# Designing a minibinder for a Bacteroides glycosyltransferase

The target is a family 4 glycosyltransferase from Bacteroides, and the sequence used here may represent a single domain.

Target sequence: MTNILFDIISIQGSINGGAEFTFRVLEELIALKNIRIIGLYDSNIEFIEKDLDFYHQKLSNVIDINQSESISHIIEQEQIDTFFIGIAQRYFEYNLENIFCKIVIVIHDIGDIETYDNKISMLWKKEKRFQLKLFPQKVKKTPYDNYQKLILFCEQPNVNIITVSDYSQSSILYYFPQLSSKKIDILYPPMRKIIIEESIENDTLRNFLLTGRSYFLLLNIHRKDKNAQMVLEVFKRFATEYDSSLVTTGGGEKLFPKHINLPLLSPSDLGHAYKNAYALIFPSLQEGFGYPPLEAMGYGVPVISSNVCSMPIILSNSALMFSPFYKNDLFMKLKMFRKDYLFYKEQANIRYGVITEKQQSDFNTLIKKIIG

The binding site combines helical segments with neighbouring loops. Facing it is a minibinder of 74 residues with three helices, the second and third joined by a central loop.

Starting binder: VDLDDLMEGTAEESLEDLEEFYEDLKDEYRRRKSKYGEEYRYDYSSPFYPFSDEDLAEMIEVTAEVVERFRRRQ

Folding the sequences together gives this model.
């Protein structure tokens, strides 16, 4: 019988890829025999996807961190063998002192450090000016300040650090050299399970797909780190030369005639948007792993990707790479992609097989680390 | 914090820019208190990312007083 304290905090209020990874680990552990799972939650955080009753029904017990003296106390009281933390940064504000059981903790990336250090956040000069003038003591805070306790915790010999890519491992060690003596395991996170319903909920998407028109797909255009504005500008010009549409998700405004502007889509509708796309354009400025390229490739859709962070290693030669800092590079690569389309489509399919085999093997390794 | 010092430090700023900053602070705080608040709290692409909810609440309170003084100067 292995007693596991499982991080519900990371998944109860979140819908991002880290939360989906964490929930997938939970599902696997629930299916195992001779495992006692104690869920750790925070009653001050709303439950978005699954409510507390779901966890009560599936787990041996659930414990509110706000009704306990400490995590250390819970671990002693429940005789915990392994504490699994699915998203390290969700524990910045919790007390991790005096924990001596085995810990498996996932640091997916340190994008907050990287965007700060590489000055990606400077796009908001007005906000920063007022912050400096009105709150000079508060602006001395940096993303590094959040990590001080977490990194000290991660230095302990009982803490097993997992990350999701070679890039993320390198980044962690570059920015936190005090971890240089630690083994940081690189385990690719599994693909999320997407169930595609036969019907399409969004009317605009459904009507556009009925036209049969070819389109490039660009996701989550509201997120600044997804770098959508660069693509929108380039594609407006590209579309005057070629009869190709651009489908975007995440809201905003329609900017040119061949721009099909969609809100955030349900997982099922997103699957339809992937499945029918000519290609995914993935122009991100920062990624720890980068699920969308692999999701597209799973539907047989080739990828045009920024050449930063984890993308070059994960995608290798299967995607056409561009610099996200040079508009003309993307413009040139869109034209090259059309000429070499069948090559990239074939390479995407081959690479998807390689990556999914590694994902499955790595997931099995992760589960063994948690229960062994 | 000394409000007179803050007024001196912001003396060259427009009321319009200051009011926009004030609204941005309130919008961030409101988003963090919404159903999907954890997603906004950990969105490192936000200009307010380094600040806790408690920091934001304090910043809103102080900024409100500065805005009020600027309005009275008009």
């Amino acid at each position: 019988m292995t007693n596991i304290l499982f991080d519900i905090i990371s998944i109860q209020g979140s819908i991002n890829g880290g939360a989906e990874f964490t929930f997938r680990v939970l599902e696997e552990l629930i299916a195992l025999k001779n495992i006692r799972i104690i869920g750790l939650y925070d009653s001050n955080i709303e439950f978005i996807e699954k409510d507390l009753d779901f966890y009560h029904q599936k787990l041996s017990n659930v414990i509110d961190i706000n009704q306990s003296e400490s995590i250390s106390h819970i671990i002693e009281q429940e005789q915990i063998d392994t504490f699994f933390i699915g998203i390290a940064q969700r524990y910045f504000e919790y007390n991790l002192e005096n924990i001596f059981c085995k810990i498996v903790i996932v640091i997916h990336d340190i994008g907050d450090i990287e965007t700060y250090d590489n000055k990606i956040s400077m796009l908001w000069k007005k906000e920063k000016r007022f912050q400096l003038k009105l709150f000079p003591q508060k602006v001395k805070k940096t993303p590094y300040d959040n990590y001080q306790k977490l990194i000290l915790f991660c230095e302990q010999p009982n803490v097993n650090i997992i990350t999701v890519s070679d890039y993320s491992q390198s980044s962690i060690l570059y920015y936190f050299p005090q971890l240089s003596s630690k083994k940081i395991d690189i385990l690719y996170p599994p693909m999320r399970k997407i169930i595609i319903e036969e019907s399409i909920e969004n009317d605009t998407l459904r009507n556009f797909l009925l036209t049969g028109r070819s389109y490039f797909l660009l996701l989550n255009i509201h997120r600044k780190d997804k770098n959508a504005q660069m693509v929108l500008e380039v594609f407006k010009r590209f579309a005057t030369e070629y009869d190709s549409s651009l489908v975007t998700t995440g809201g905003g405004e329609k900017l040119f005639p061949k721009h099909i502007n969609l809100p955030l889509l349900s997982p099922s509708d997103l699957g339809h948007a992937y499945k029918n796309a000519y290609a995914l354009i993935f122009p991100s400025l920062q990624e720890g792993f980068g699920y969308p390229p692999l999701e597209a490739m799973g539907y047989g859709v080739p990828v045009i990707s920024s050449n930063v962070c984890s993308m070059p290693i994960i995608l290798s030669n299967s995607a056409l790479m561009f610099s996200p800092f040079y508009k003309n590079d993307l413009f040139m690569k869109l034209k090259m992609f059309r000429k070499d389309y069948l090559f990239y489509k074939e390479q995407a399919n081959i690479r998807y097989g390689v990556i999914t085999e590694k994902q499955q093997s790595d997931f099995n390794t992760l589960i063994k680390k948690i229960i062994g | 914090v000394d409000l007179d010092d803050l007024m001196e430090g912001t003396a060259e700023e427009s009321l319009e820019d200051l009011e926009e900053f004030y609204e941005d602070l309130k919008d961030e705080y409101r988003r963090r208190k919404s159903k999907y608040g954890e997603e906004y709290r950990y969105d490192y692409s936000s200009p307010f990312y380094p600040f806790s909810d408690e920091d934001l609440a304090e910043m809103i309170e102080v900024t409100a007083e500065v805005v009020e003084r600027f309005r009275r100067r008009q």

All structures and changes in binding described here are computed rather than measured. Each step makes one mutation in the working design, the best binder predicted up to that point.

## Helix 3 and the central loop

Step 1 mutates aspartate 55 to tyrosine, and this binder is predicted to underperform the working design. Asp55, in helix 3, packs against the target's Lys138 and forms a salt bridge with it. Tyrosine keeps the packing but has no charge, so the missing ion pair is the likely cost.

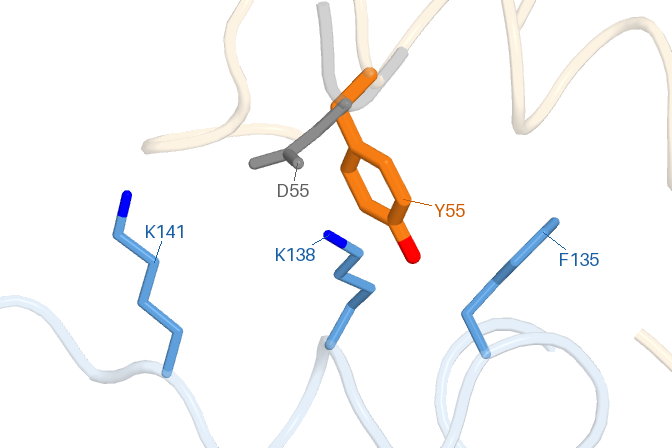
Aspartate 55 to tyrosine near Phe135, Lys138 and Lys141, with the old side chain gray, the new one orange and target residues blue. Here and below, any dashes link polar atoms that lie close in one sampled model; some don't hold up in repeat predictions, and the text doesn't count them.

Step 2 examines proline 47 to leucine, and the computed result is a loss of binding. Both loop residues rest against the target's Trp124 and Glu127 and make a backbone hydrogen bond to Gln131, but leucine loses the one to Lys128. Proline's ring restricts the backbone and may hold the loop in a suitable shape.

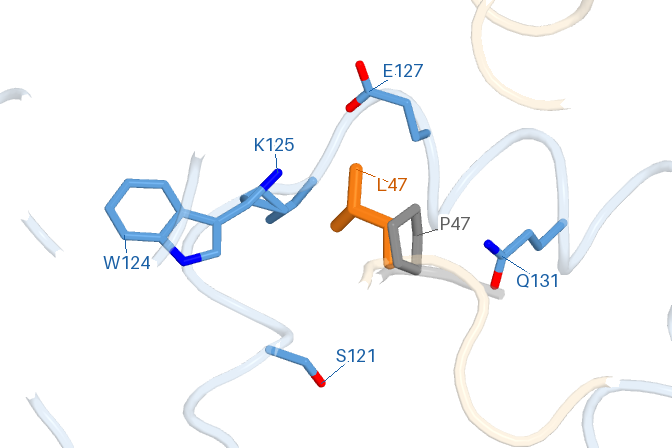
Proline 47 to leucine beside target Trp124, Glu127 and Gln131.

In step 3, serine 46 to valine is expected to leave the binder less able to bind. Ser46 only grazes the target's Trp124, and valine finds no lasting contact. The binder shifts, separating its Tyr36 from target Ile15 and its Tyr44 from Thr115, despite new contacts elsewhere. A branched side chain may fit this loop poorly.

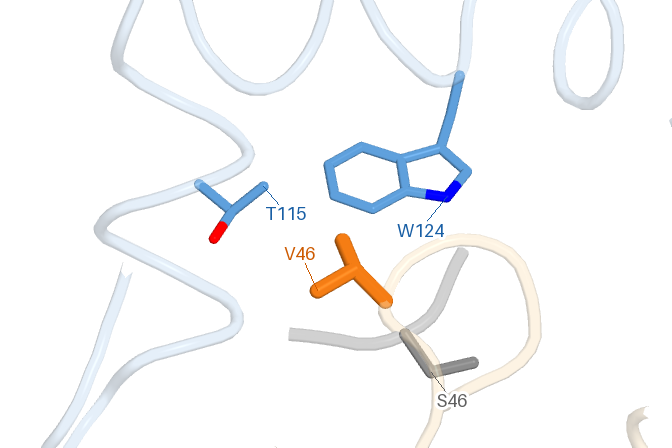
Serine 46 to valine near target Thr115 and Trp124, with the old binder overlaid on the new pose.

Step 4 sets methionine 59 to lysine against the working design, and predicted binding is far worse. Met59, in helix 3, packs on the target's Phe135 and Lys138, whereas lysine keeps only Phe135. The binder's Tyr44 also loses several contacts. A positive charge is probably unwelcome between an aromatic ring and another lysine.

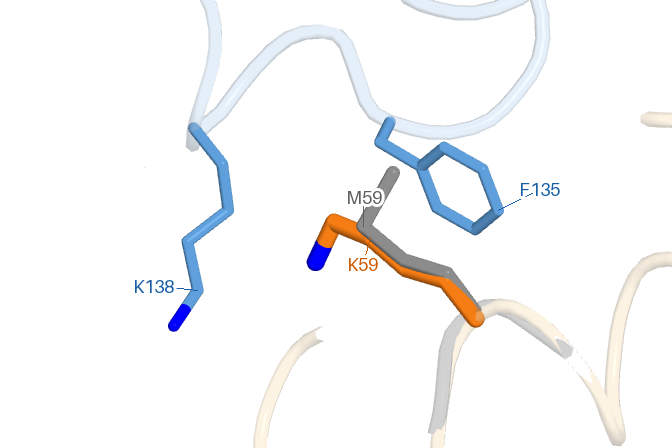
Methionine 59 to lysine beside target Phe135 and Lys138, with the old binder overlaid on the new pose.

With tyrosine 44 to asparagine, step 5, the binder falls far short of the working design in modelled binding. The loop's Tyr44 lies against target Gly111, Asp112 and Thr115 and hydrogen bonds to Gln286. Asparagine merely brushes Gln89, Asp109 and Asp112. It is polar but seems too small to replace the ring's broad packing surface.

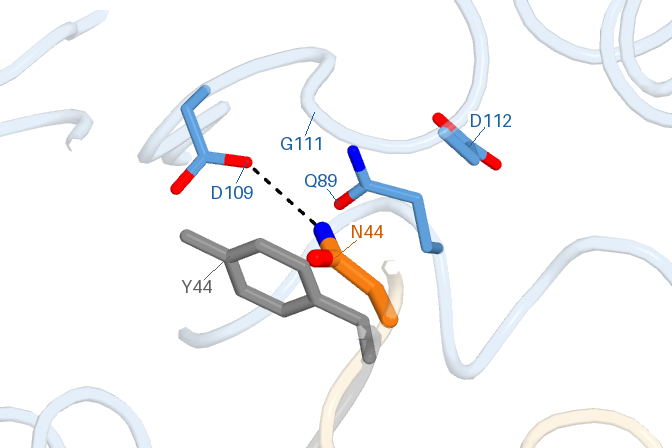
Tyrosine 44 to asparagine among target Gln89, Asp109, Gly111 and Asp112, with the old binder overlaid on the new pose.

## Helix 2, the central loop and helix 1

Step 6 tests tyrosine 42 to leucine, and the prediction is a loss relative to the working design. Tyr42, in helix 2, packs on the target's Arg90, while leucine makes only slight contact with Asn16 and Arg223. The pose changes, and binder Tyr44 lets go of Thr115 and Gln286. Aromatic rings pair well with arginine's flat, charged end, which may explain the preference.

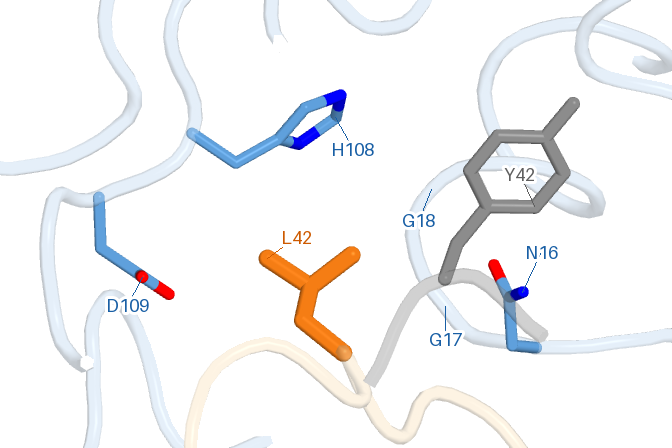
Tyrosine 42 to leucine near target Asn16, His108 and Asp109, with the old binder overlaid on the new pose.

In step 7, serine 45 to glycine is expected to leave the binder better able to bind. Both residues lie lightly against the target's Trp124, Lys224 and Asp225. A faint contact with Arg223 disappears, as does the hydrogen bond from binder Tyr44 to Gln286, so the contacts do not explain the gain. Glycine may allow the loop a more comfortable turn. Gly45 joins the working design.

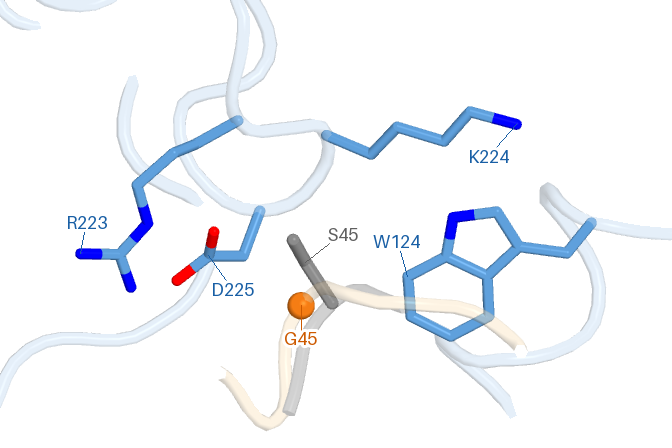
Serine 45 to glycine near target Trp124, Arg223, Lys224 and Asp225.

Step 8 compares glutamate 13 to lysine with this new working design, and computed binding is better. Glu13, in helix 1, packs on the target's Arg129, Phe130 and Lys133 and forms salt bridges with the two basic residues. Lysine gives these up and sits near the like charge of Lys126, which would ordinarily be unfavorable.

However, the binder's N-terminal segment rearranges. Thr10 leaves the target, Val1 reaches Leu134, and Leu6 gains packing on Phe130 and a backbone hydrogen bond to Arg129. The benefit plausibly comes from this repacking. Lys13 is carried forward with Gly45.

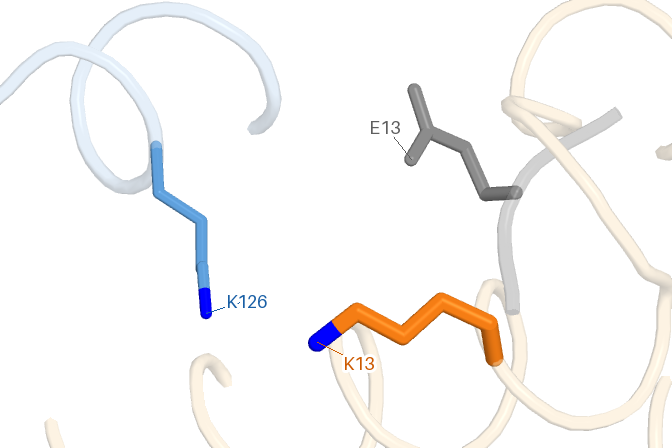
Glutamate 13 to lysine near target Lys126, with the old binder overlaid on the new pose.

Step 9 introduces serine 46 to methionine, which is predicted to underperform the working design by a wide margin. Ser46 now packs on the target's Lys224, but methionine only skims Trp124. Binder Glu39, Tyr40 and Asp43 lose contacts with the target loop from His222 to Lys224. As with valine, a larger, nonpolar side chain appears to disturb the binder's seating.

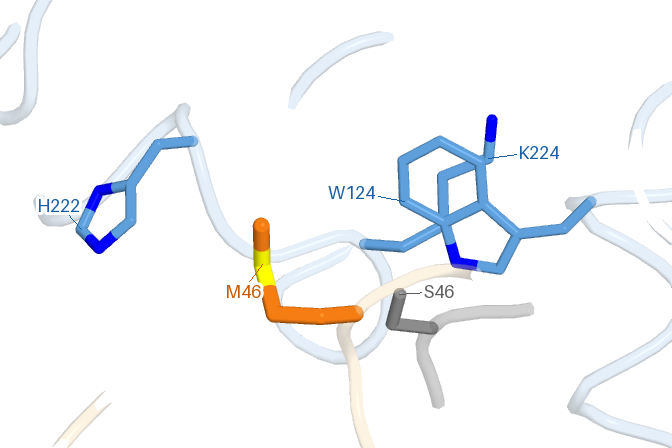
Serine 46 to methionine near target Trp124, His222 and Lys224.

Step 10 examines proline 50 to glutamine, and the modelled result is a large loss. Pro50 hardly meets the target, just grazing Lys141. Glutamine brushes more residues, including Gln131 and Lys138, without settling on any, while binder Glu39 and Asp43 lose bonds to Arg223 and Lys224. This proline probably matters for the shape it gives the loop.

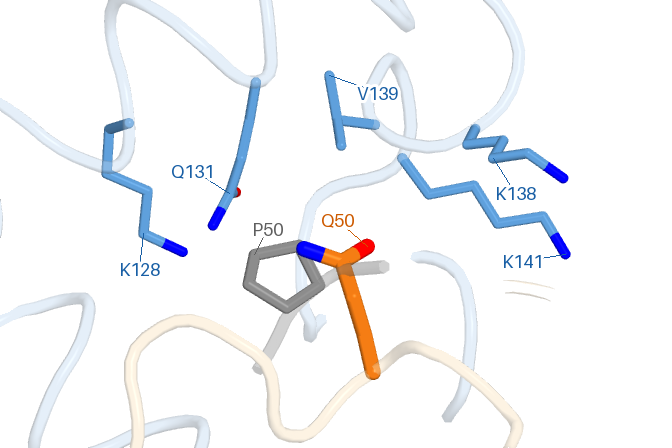
Proline 50 to glutamine among target Lys128, Gln131, Lys138, Val139 and Lys141.

## Helices 2 and 3

In step 11, glutamate 38 to asparagine is expected to weaken binding. In the working design, Glu38 of helix 2 hydrogen bonds to the target's Ser14 and Asn16 and forms a salt bridge with Arg90. Asparagine, shorter and neutral, only packs on Gly13, and binder Glu39 moves from Arg223 toward Ser14 and Ile15. Both reach and charge seem useful here.

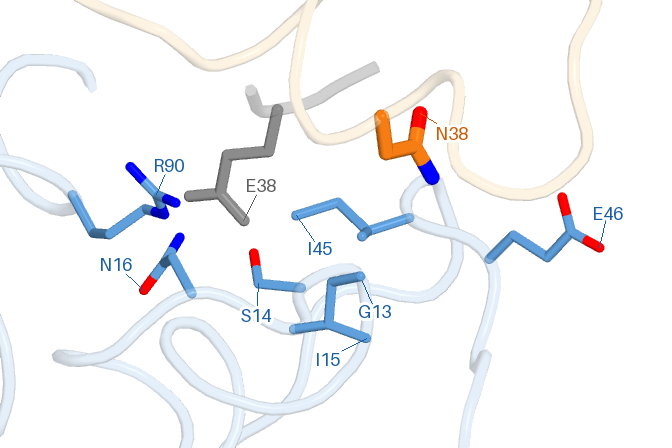
Glutamate 38 to asparagine near target Gly13, Ser14, Asn16 and Arg90.

Step 12 sets methionine 59 to tyrosine against the working design, and predicted binding is far worse. Tyrosine still packs on the target's Phe135 and Lys138, but salt bridges from binder Asp55 to Lys141 and Glu58 to Lys138 are lost. The rigid ring may displace these neighbours. Together with the lysine result, this suggests a need for a flexible, nonpolar side chain.

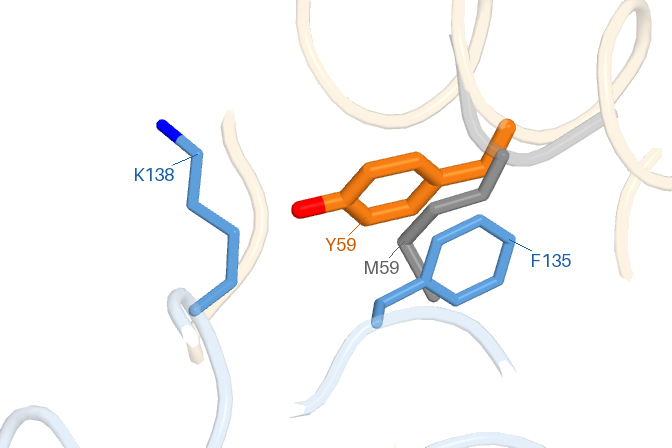
Methionine 59 to tyrosine beside target Phe135 and Lys138.

Step 13 mutates tyrosine 42 to lysine, and this binder is computed to underperform the working design. Packing on the target's Arg90 gives way to glancing contacts with Asn16, Arg223 and Asp225, and binder Pro47 leaves Lys224. Like leucine, lysine lacks the ring that appears to suit Arg90.

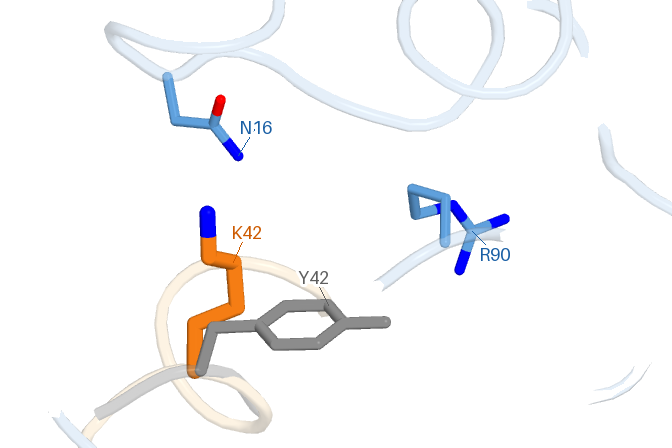
Tyrosine 42 to lysine near target Asn16 and Arg90.

## The whole interface

The best design carries serine 45 to glycine and glutamate 13 to lysine. It is predicted to bind better than the starting binder, and its interface is modelled with confidence.

Final binder: VDLDDLMEGTAEKSLEDLEEFYEDLKDEYRRRKSKYGEEYRYDYGSPFYPFSDEDLAEMIEVTAEVVERFRRRQ

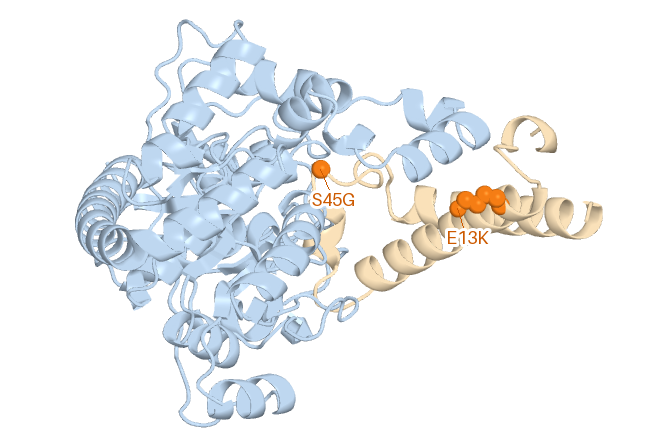
The final complex, with the target pale blue, the binder pale orange and the mutated positions shown as orange spheres.

The predictions favor nonpolar cover for the target's Phe130, Leu134 and Phe135. Binder Met59 contributes, as do Leu6, Leu18, Phe21 and Val62, although those four were not varied. Acidic side chains are favored at binder position 38, facing Arg90, and position 55, facing Lys138. Tyrosine is preferred at 42, against Arg90, and at 44, against Gly111, Asp112 and Thr115.

In the central loop, the predictions favor Gly45, a small serine at 46, and prolines at 47 and 50. Lysine is preferred to glutamate at 13, apparently through the repacking that accompanies it. The changes to avoid are larger nonpolar residues at 46, replacement of either proline or of the tyrosines at 42 and 44, neutral residues at 38 or 55, and a positive charge or bulky ring at 59.